A loop histidine, met by both CDR1 and CDR2 of the starting nanobody, is the most distinctive residue of this site. The target is a relaxase/mobilization nuclease domain-containing protein from Limimaricola cinnabarinus, and the binder is a 115-residue VHH. Every structure and binding outcome here is computed, not measured.

Target sequence: MRAHNREVGDARQLTGYMYKSGAEPLGGSLYWRGRDDLTARLVRLGGGRPFLHITLSLPEGTRASDSVALRMIATELSHRGVDPHAIPWAAVRHTDRTCDHVHVGLTQATFLGRPVDLNLTCAQSHANDRKLRAIF

Starting binder: QVQLVESGGALVQPGGSLRLSCAASGFTISNAILRWYRQAPGKEREWVAGMSKIIGGSSYEDSVKGRFTISRDDARNTVYLQMNSLKPEDTAVYYCNVMTRDDYWGQGTQVTVSS

This is the structural model for those sequences.
Amino acid sequence: MRAHNREVGDARQLTGYMYKSGAEPLGGSLYWRGRDDLTARLVRLGGGRPFLHITLSLPEGTRASDSVALRMIATELSHRGVDPHAIPWAAVRHTDRTCDHVHVGLTQATFLGRPVDLNLTCAQSHANDRKLRAIF
Amino acid sequence: QVQLVESGGALVQPGGSLRLSCAASGFTISNAILRWYRQAPGKEREWVAGMSKIIGGSSYEDSVKGRFTISRDDARNTVYLQMNSLKPEDTAVYYCNVMTRDDYWGQGTQVTVSS
């Protein structure tokens, strides 16, 4: 699975990336109705911190059910140290001419608004590369 | 009218077990995201466990992994938290949280672990 990760400071910009090119809502730890509702939920849950945008290319043959795709994404997030039930995230599916790929938007806060530093603090600067891109 | 009612909180000795229940009415939990939280006296509410059919699997806060199990009974429309090997630091009010299109909370149930 190939990934591209970035921080996004604005929820509207994040959902703009996610909904580009006719995205199909997939799901996540959030429920939402359309781009505007997702944007509002991310603003509410974001805790004033930057959002994370992850683009994942799914393995060939993953055009099965939405539930299978969501479980694969949740497993991948777990492998990257993201608790898929504790942290707000949403995924949309893009089906272009080559393969399925998904856009995942996450907050850097729990559902209770407590900060989560997925890029790790400066106190851990002597540790190995802990940036979101390396961990996600 | 939507309602979540937790039950099963009690006083229990260290090392004991307890099963919390969260009965939902006014909506079906089958497609909801299910969570348990707790709040100890003088502390912030913290996430304990979560599950959903949509994401699959279950997740636990590190301090309860291996001791607590979240589960569901869709026929009874109820969420459970099985708590084993209880410790004094597990003393808290436990809250059921169920997220659908809306975010629902119960009133909480008190768990006290004391000798």

Numbering is sequential along each chain, with no antibody scheme. The histidine is target H85. Around it, the binder's CDRs reach the target stretch from G28 to R33, while its framework meets target L112 and R114. Each candidate is built on the reference, the best design so far, and judged against it.

## Candidate 1: S52->G + S59->N

Both CDR2 serines hydrogen-bond to target H85, S52 through its backbone, and S59 also bonds to target D83. The predicted effect on binding, judged against the starting design, is a reduction.

Binder N59 keeps target H85 but loses D83, and G52 makes no lasting contact. The missing bonds may explain the decline, though neither mutation is isolated.

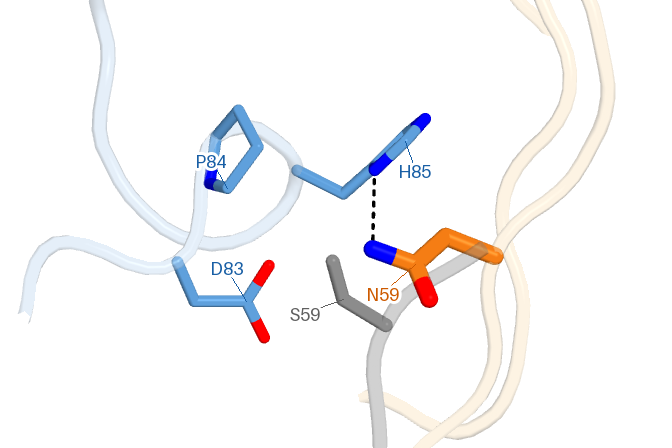
Binder S59->N beside target D83, P84 and H85, with the old side chain gray, the new one orange and target residues blue. Dashes in these pictures mark polar contacts in a single prediction; the discussion ignores those that don't recur across predictions.

## Candidate 2: M51->L

Binder M51, in CDR2, only grazes target H85. Carrying M51->L, the modelled complex appears less stable than the reference.

Leucine is just as marginal at the interface, so the contacts do not explain the loss.

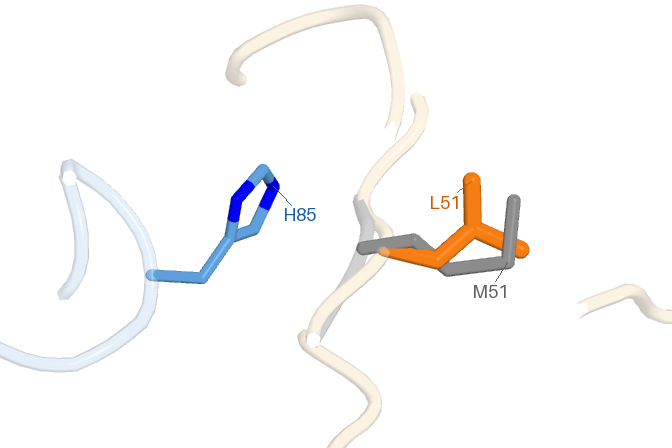
Binder M51->L near target H85.

## Candidate 3: T100->L

Binder T100, in CDR3, makes faint contact with target Y31. T100->L is predicted to be strongly unfavorable for binding, and the starting design remains the reference.

No reliable bound arrangement emerges, leaving no contacts to show why leucine fares badly in this sequence.

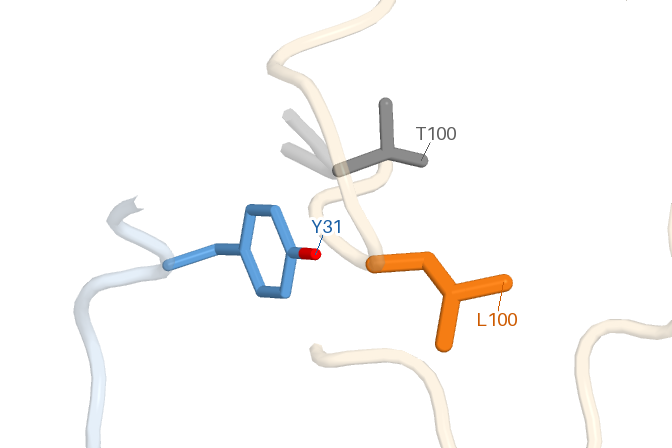
Binder T100->L near target Y31.

## Candidate 4: I55->L + R101->L

In CDR2, I55 rests against target G28, S29, P84, H85 and W89. In CDR3, R101 makes a backbone hydrogen bond to target R41 and lies close to the like charge of target R33. The computed effect of the pair on binding is an improvement, and both mutations enter the reference.

Binder L101 keeps the backbone bond and lies against target Y31, W32 and R33, while binder L55 retains target G28, S29 and W89. Trading charge repulsion for nonpolar packing is a plausible source of the gain, but the credit cannot be divided.

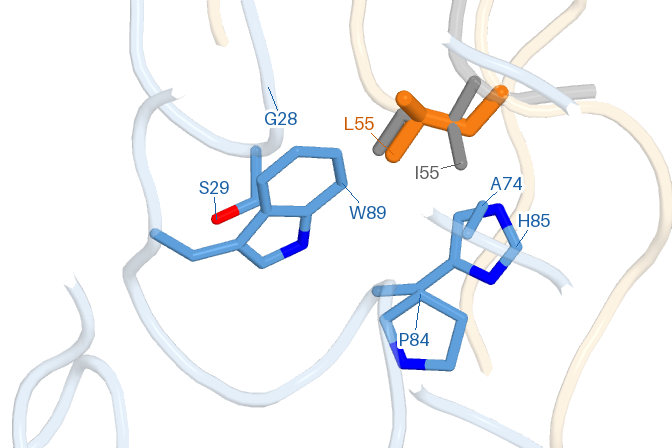
Binder I55->L among target G28, S29, P84, H85 and W89.

## Candidate 5: M51->I

Binder M51 still has only a glancing contact with target H85. With M51->I, the predicted complex appears more stable, and it becomes the reference.

Isoleucine adds no target contact, and binder I33 loses its packing with target Y31. Since leucine goes the other way, the beta-branched shape may support CDR2 better, though the contacts themselves offer no explanation.

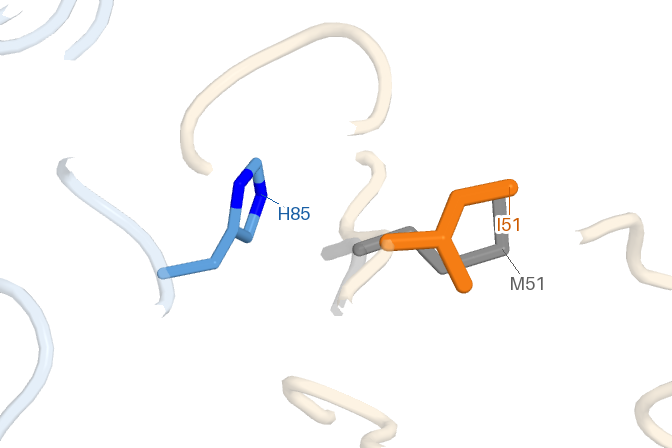
Binder M51->I near target H85.

## Candidate 6: T100->L

In the current reference, binder T100 brushes target Y31 and R41. T100->L is predicted to be favorable for binding and is carried forward.

Binder L100 now packs against target Y31, a natural pairing of an aliphatic side chain with an aromatic ring. The same mutation fares very badly in candidate 3, so its value appears to depend on one or more of the intervening changes at binder positions 51, 55 and 101.

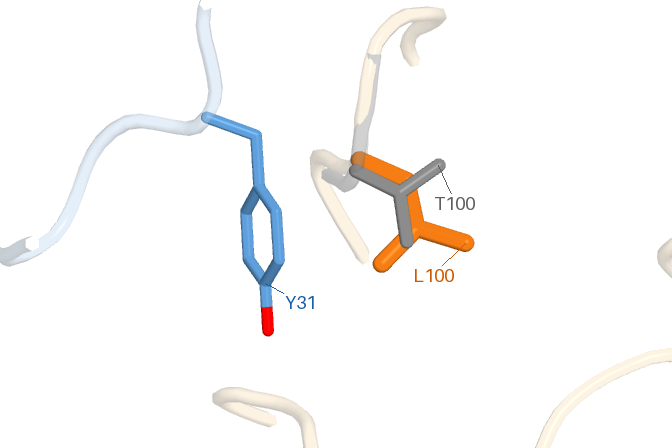
Binder T100->L beside target Y31.

## Candidate 7: R35->Q + L100->Y

Binder R35, in CDR1, hydrogen-bonds to the backbone of target H85 and leans on target F111. Binder L100 contacts target Y31. Against the reference, the predicted effect on binding is a large reduction.

The binder cannot be placed with confidence. Glutamine may lack the reach of arginine, or tyrosine may fit poorly in place of leucine, and this pair cannot separate the two.

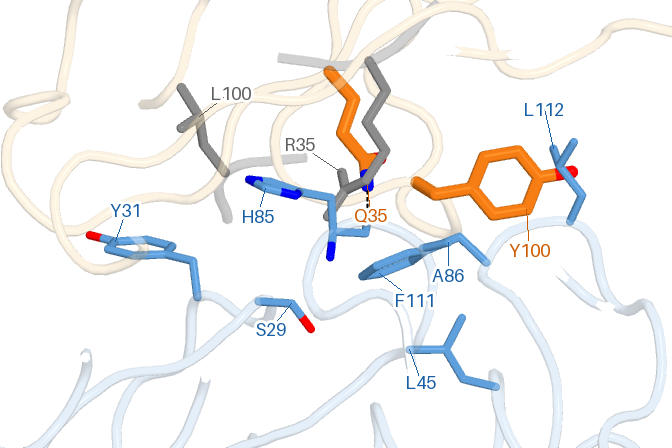
Binder R35->Q + L100->Y with target S29, Y31, H85, F111 and L112.

## Candidate 8: G50->T + L101->E

Binder G50, in CDR2, scarcely reaches target H85. Binder L101 covers target Y31, W32 and R33, with its backbone bonded to target R41. Carrying both mutations, the modelled complex appears far less stable than the reference.

Binder E101 keeps only the backbone bond, forming no salt bridge despite the nearby arginines. Binder T50 presses on target H85, which loses its hydrogen bonds with binder R35 and S52. Lost CDR3 packing and crowding at the histidine could both contribute.

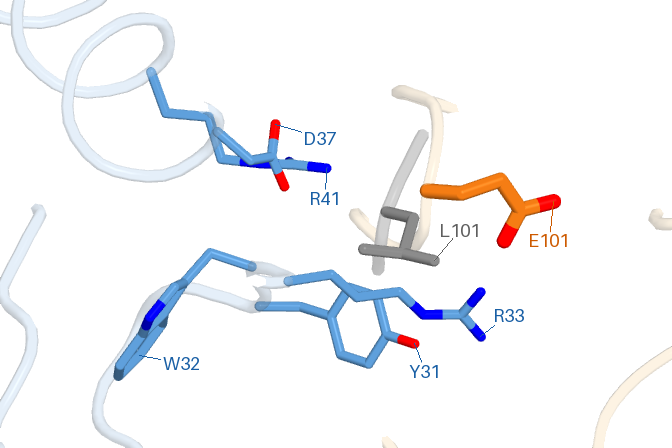
Binder L101->E among target Y31, W32, R33, D37 and R41.

## Candidate 9: I54->A + L100->R

Binder I54, in CDR2, skims target G28, Y31, L70 and R71, while binder L100 sits against target Y31. The pair is computed to be unfavorable for binding.

Both new side chains make only faint contacts. Binder E46 gains a salt bridge to target R114, but hydrogen bonds to target R71 and D83 disappear. Arginine probably suits a surface near target R41 poorly, although the alanine may share responsibility.

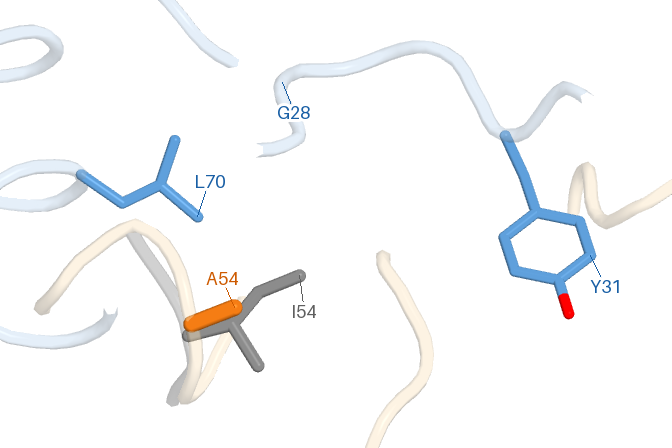
Binder I54->A near target G28, Y31 and L70.

## Candidate 10: G50->S

Binder G50 has no side chain and little contact with target H85. The predicted effect of G50->S on binding is about neutral, and the reference keeps glycine.

Serine packs against the histidine, while binder S52 loses its backbone bond there and framework R45 and W47 lose contact with target L112 and A86, respectively. The gain and losses may roughly cancel.

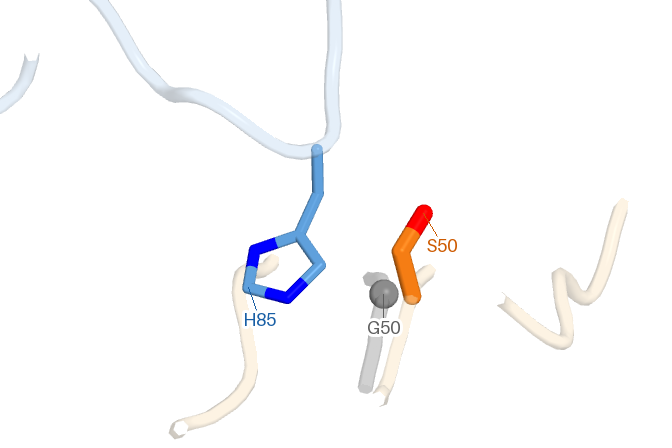
Binder G50->S beside target H85.

## Candidate 11: L55->F + G57->L

Binder L55 now lies among target G28, L70, A74, P84 and W89, and binder G57, also in CDR2, grazes target H85. With this pair, the modelled complex appears more stable than the reference and replaces it.

Binder F55 contacts target G28, A74, P84, H85 and W89, and binder L57 also reaches the helical A74. The backbone bond to the histidine moves from binder S52 to G50. The larger hydrophobic side chains probably cover this mostly nonpolar patch more fully, though neither is tested alone.

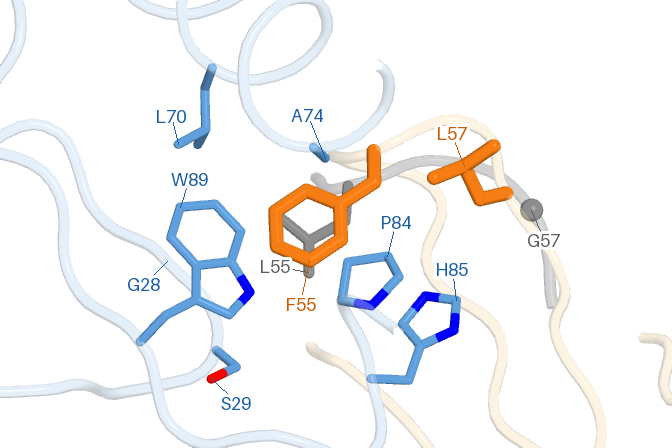
Binder L55->F + G57->L among target G28, L70, A74, P84, H85 and W89.

## Candidate 12: S58->G

Binder S58, in CDR2, has minimal contact with target H85. S58->G is predicted to be unfavorable for binding.

Glycine makes no persistent contact, its neighbor L57 leaves target A74, and the backbone bond to the histidine returns from binder G50 to S52. Added flexibility may unsettle the loop.

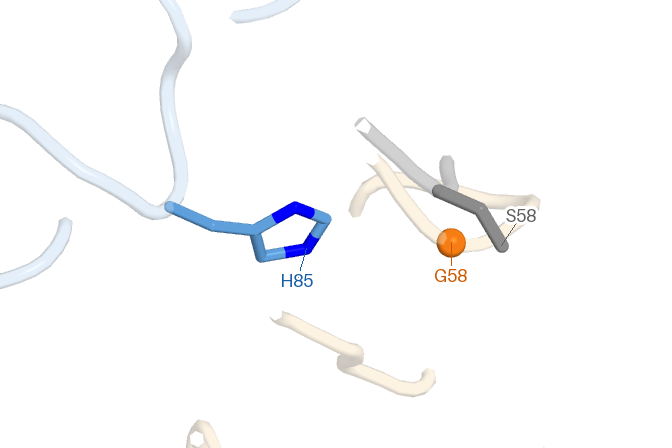
Binder S58->G near target H85.

## Candidate 13: S52->R

In this reference, binder S52 hydrogen-bonds to target H85. The expected effect of S52->R on binding is a reduction.

Arginine bonds to target Y31 and the backbone of target G28, and its own backbone bonds to the histidine. However, binder K53 and S59 lose their bonds to target R71 and D83, respectively. Accommodating the long side chain may cost more than its new bonds return.

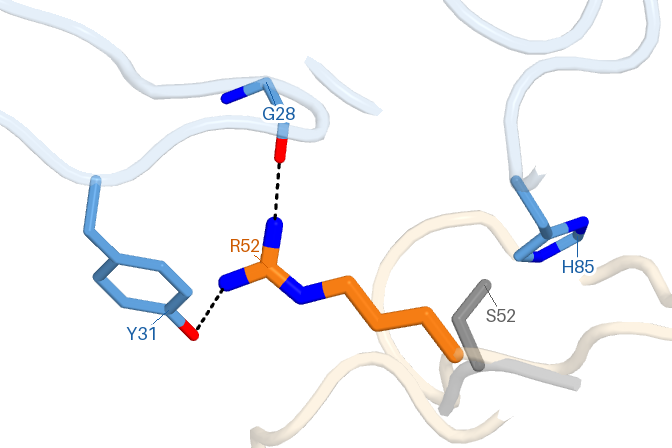
Binder S52->R with target G28, Y31 and H85.

## Candidate 14: G50->Q + K53->Y

Both CDR2 residues hydrogen-bond through their backbones, G50 to target H85 and K53 to target R71. Carrying the pair, the complex is predicted to be far less stable than the reference.

There is no trustworthy pose to inspect. Glutamine might crowd the histidine, but the tyrosine could equally be responsible.

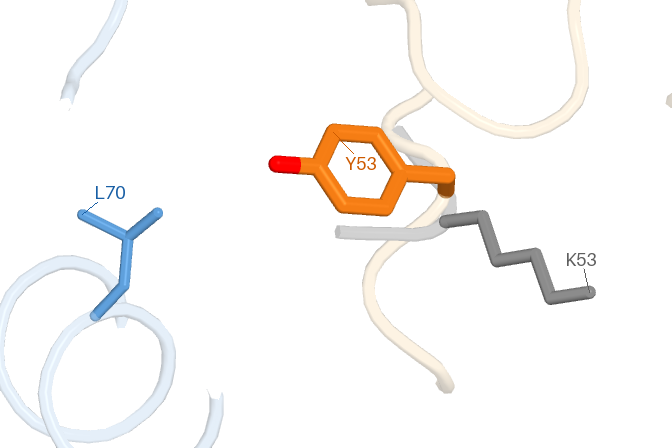
Binder K53->Y near target L70, with the variant laid onto the earlier design's pose.

## Candidate 15: S52->T + K53->L

Binder S52 bonds to target H85, and the backbone of binder K53 bonds to target R71. Together, the mutations are computed to be strongly unfavorable for binding.

Binder T52 packs against the histidine and bonds to it through the backbone, while L53 has no stable contact. Binder F55 shifts from target P84 and H85 toward R71, and framework W105 loses target L112. This suggests that CDR2 is displaced, by either mutation or both.

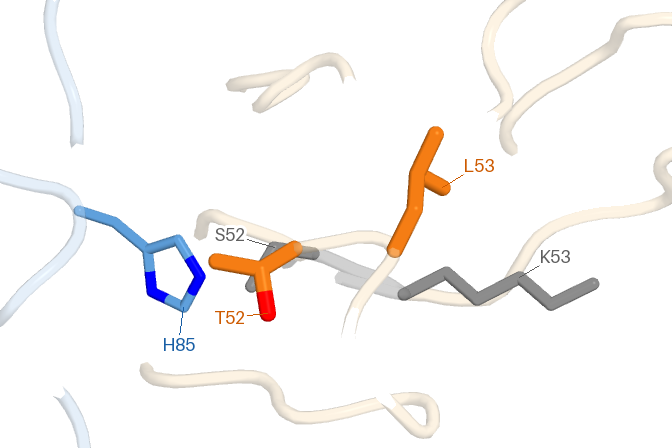
Binder S52->T + K53->L near target H85.

## Candidate 16: S52->I + S59->K

The two binder serines hydrogen-bond to target H85, with S59 also reaching target D83. Relative to the reference, the modelled effect on binding is a large reduction.

The prediction settles on no dependable arrangement. Lysine could in principle pair with the aspartate, but these positions may need short polar side chains, which neither replacement offers.

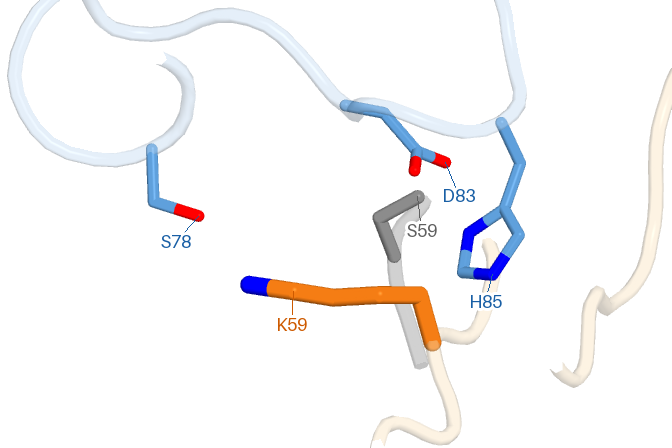
Binder S59->K near target S78, D83 and H85.

## Candidate 17: R35->S

Binder R35 spans two target loops, bonding to the H85 backbone and resting on F111. With R35->S, the computed complex appears less stable than the reference, so arginine stays.

Serine hardly reaches the histidine, and framework R45 and W105 both lose target L112. It is probably too short to preserve the link between the loops.

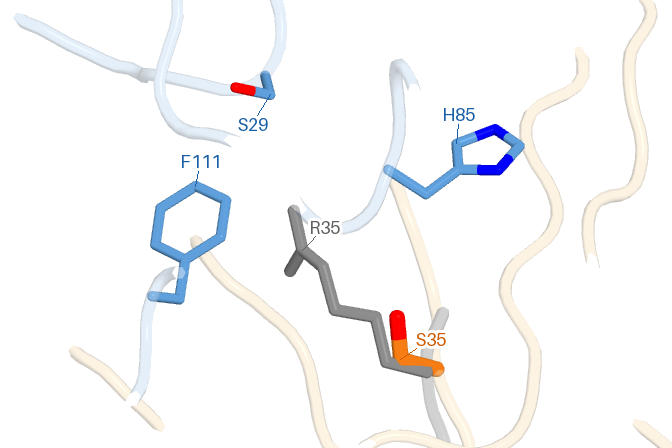
Binder R35->S with target S29, H85 and F111.

## The final design

The best design is candidate 11, predicted to bind far better than the start and modelled with a confident interface. It carries M51->I + I55->F + G57->L + T100->L + R101->L, with position 55 reached by way of leucine.

Final binder: QVQLVESGGALVQPGGSLRLSCAASGFTISNAILRWYRQAPGKEREWVAGISKIFGLSSYEDSVKGRFTISRDDARNTVYLQMNSLKPEDTAVYYCNVMLLDDYWGQGTQVTVSS

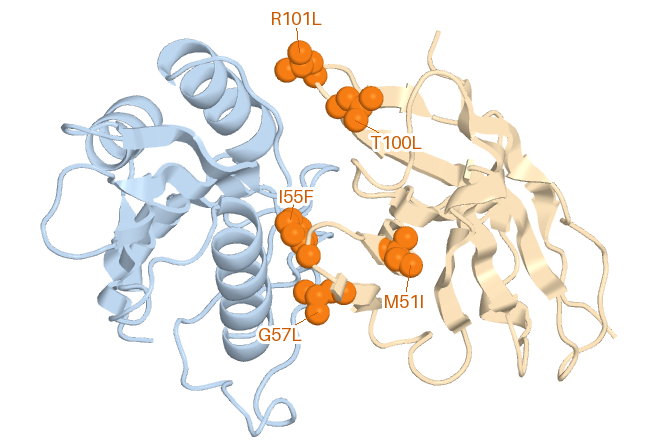
The whole final complex, with the target pale blue, the binder pale orange and side chains that differ from the start as orange spheres.

## What this target wants

The predictions favor a close-fitting polar setting for target H85. Binder R35 bonds to its backbone, while binder G50, S52 and S59 supply further hydrogen bonds, with S59 also holding target D83. Position 50 tolerates serine, but every candidate that changes 35, 52 or 59 falls behind.

On either side, the models prefer hydrophobic side chains. Binder F55 and L57 together cover the patch around target A74, P84 and W89, beside the backbone bonds from binder K53 and I54 to target R71. Binder L100 and L101 cover target Y31 to R33, although L100 helps only after other mutations are in place. Isoleucine is preferred at binder position 51 despite its slight contact.

The remaining contacts are retained without being tested. They include binder M99 on target F111, framework Y37, R45 and W105 on target L112, and the salt bridge from binder E44 to target R114.

The predictions argue against bulky replacements at binder positions 50, 52 and 59, a shorter side chain at 35, glycine at 58, and charges at 100 or 101. Several of these cautions rest on paired mutations and are less certain than those tested singly.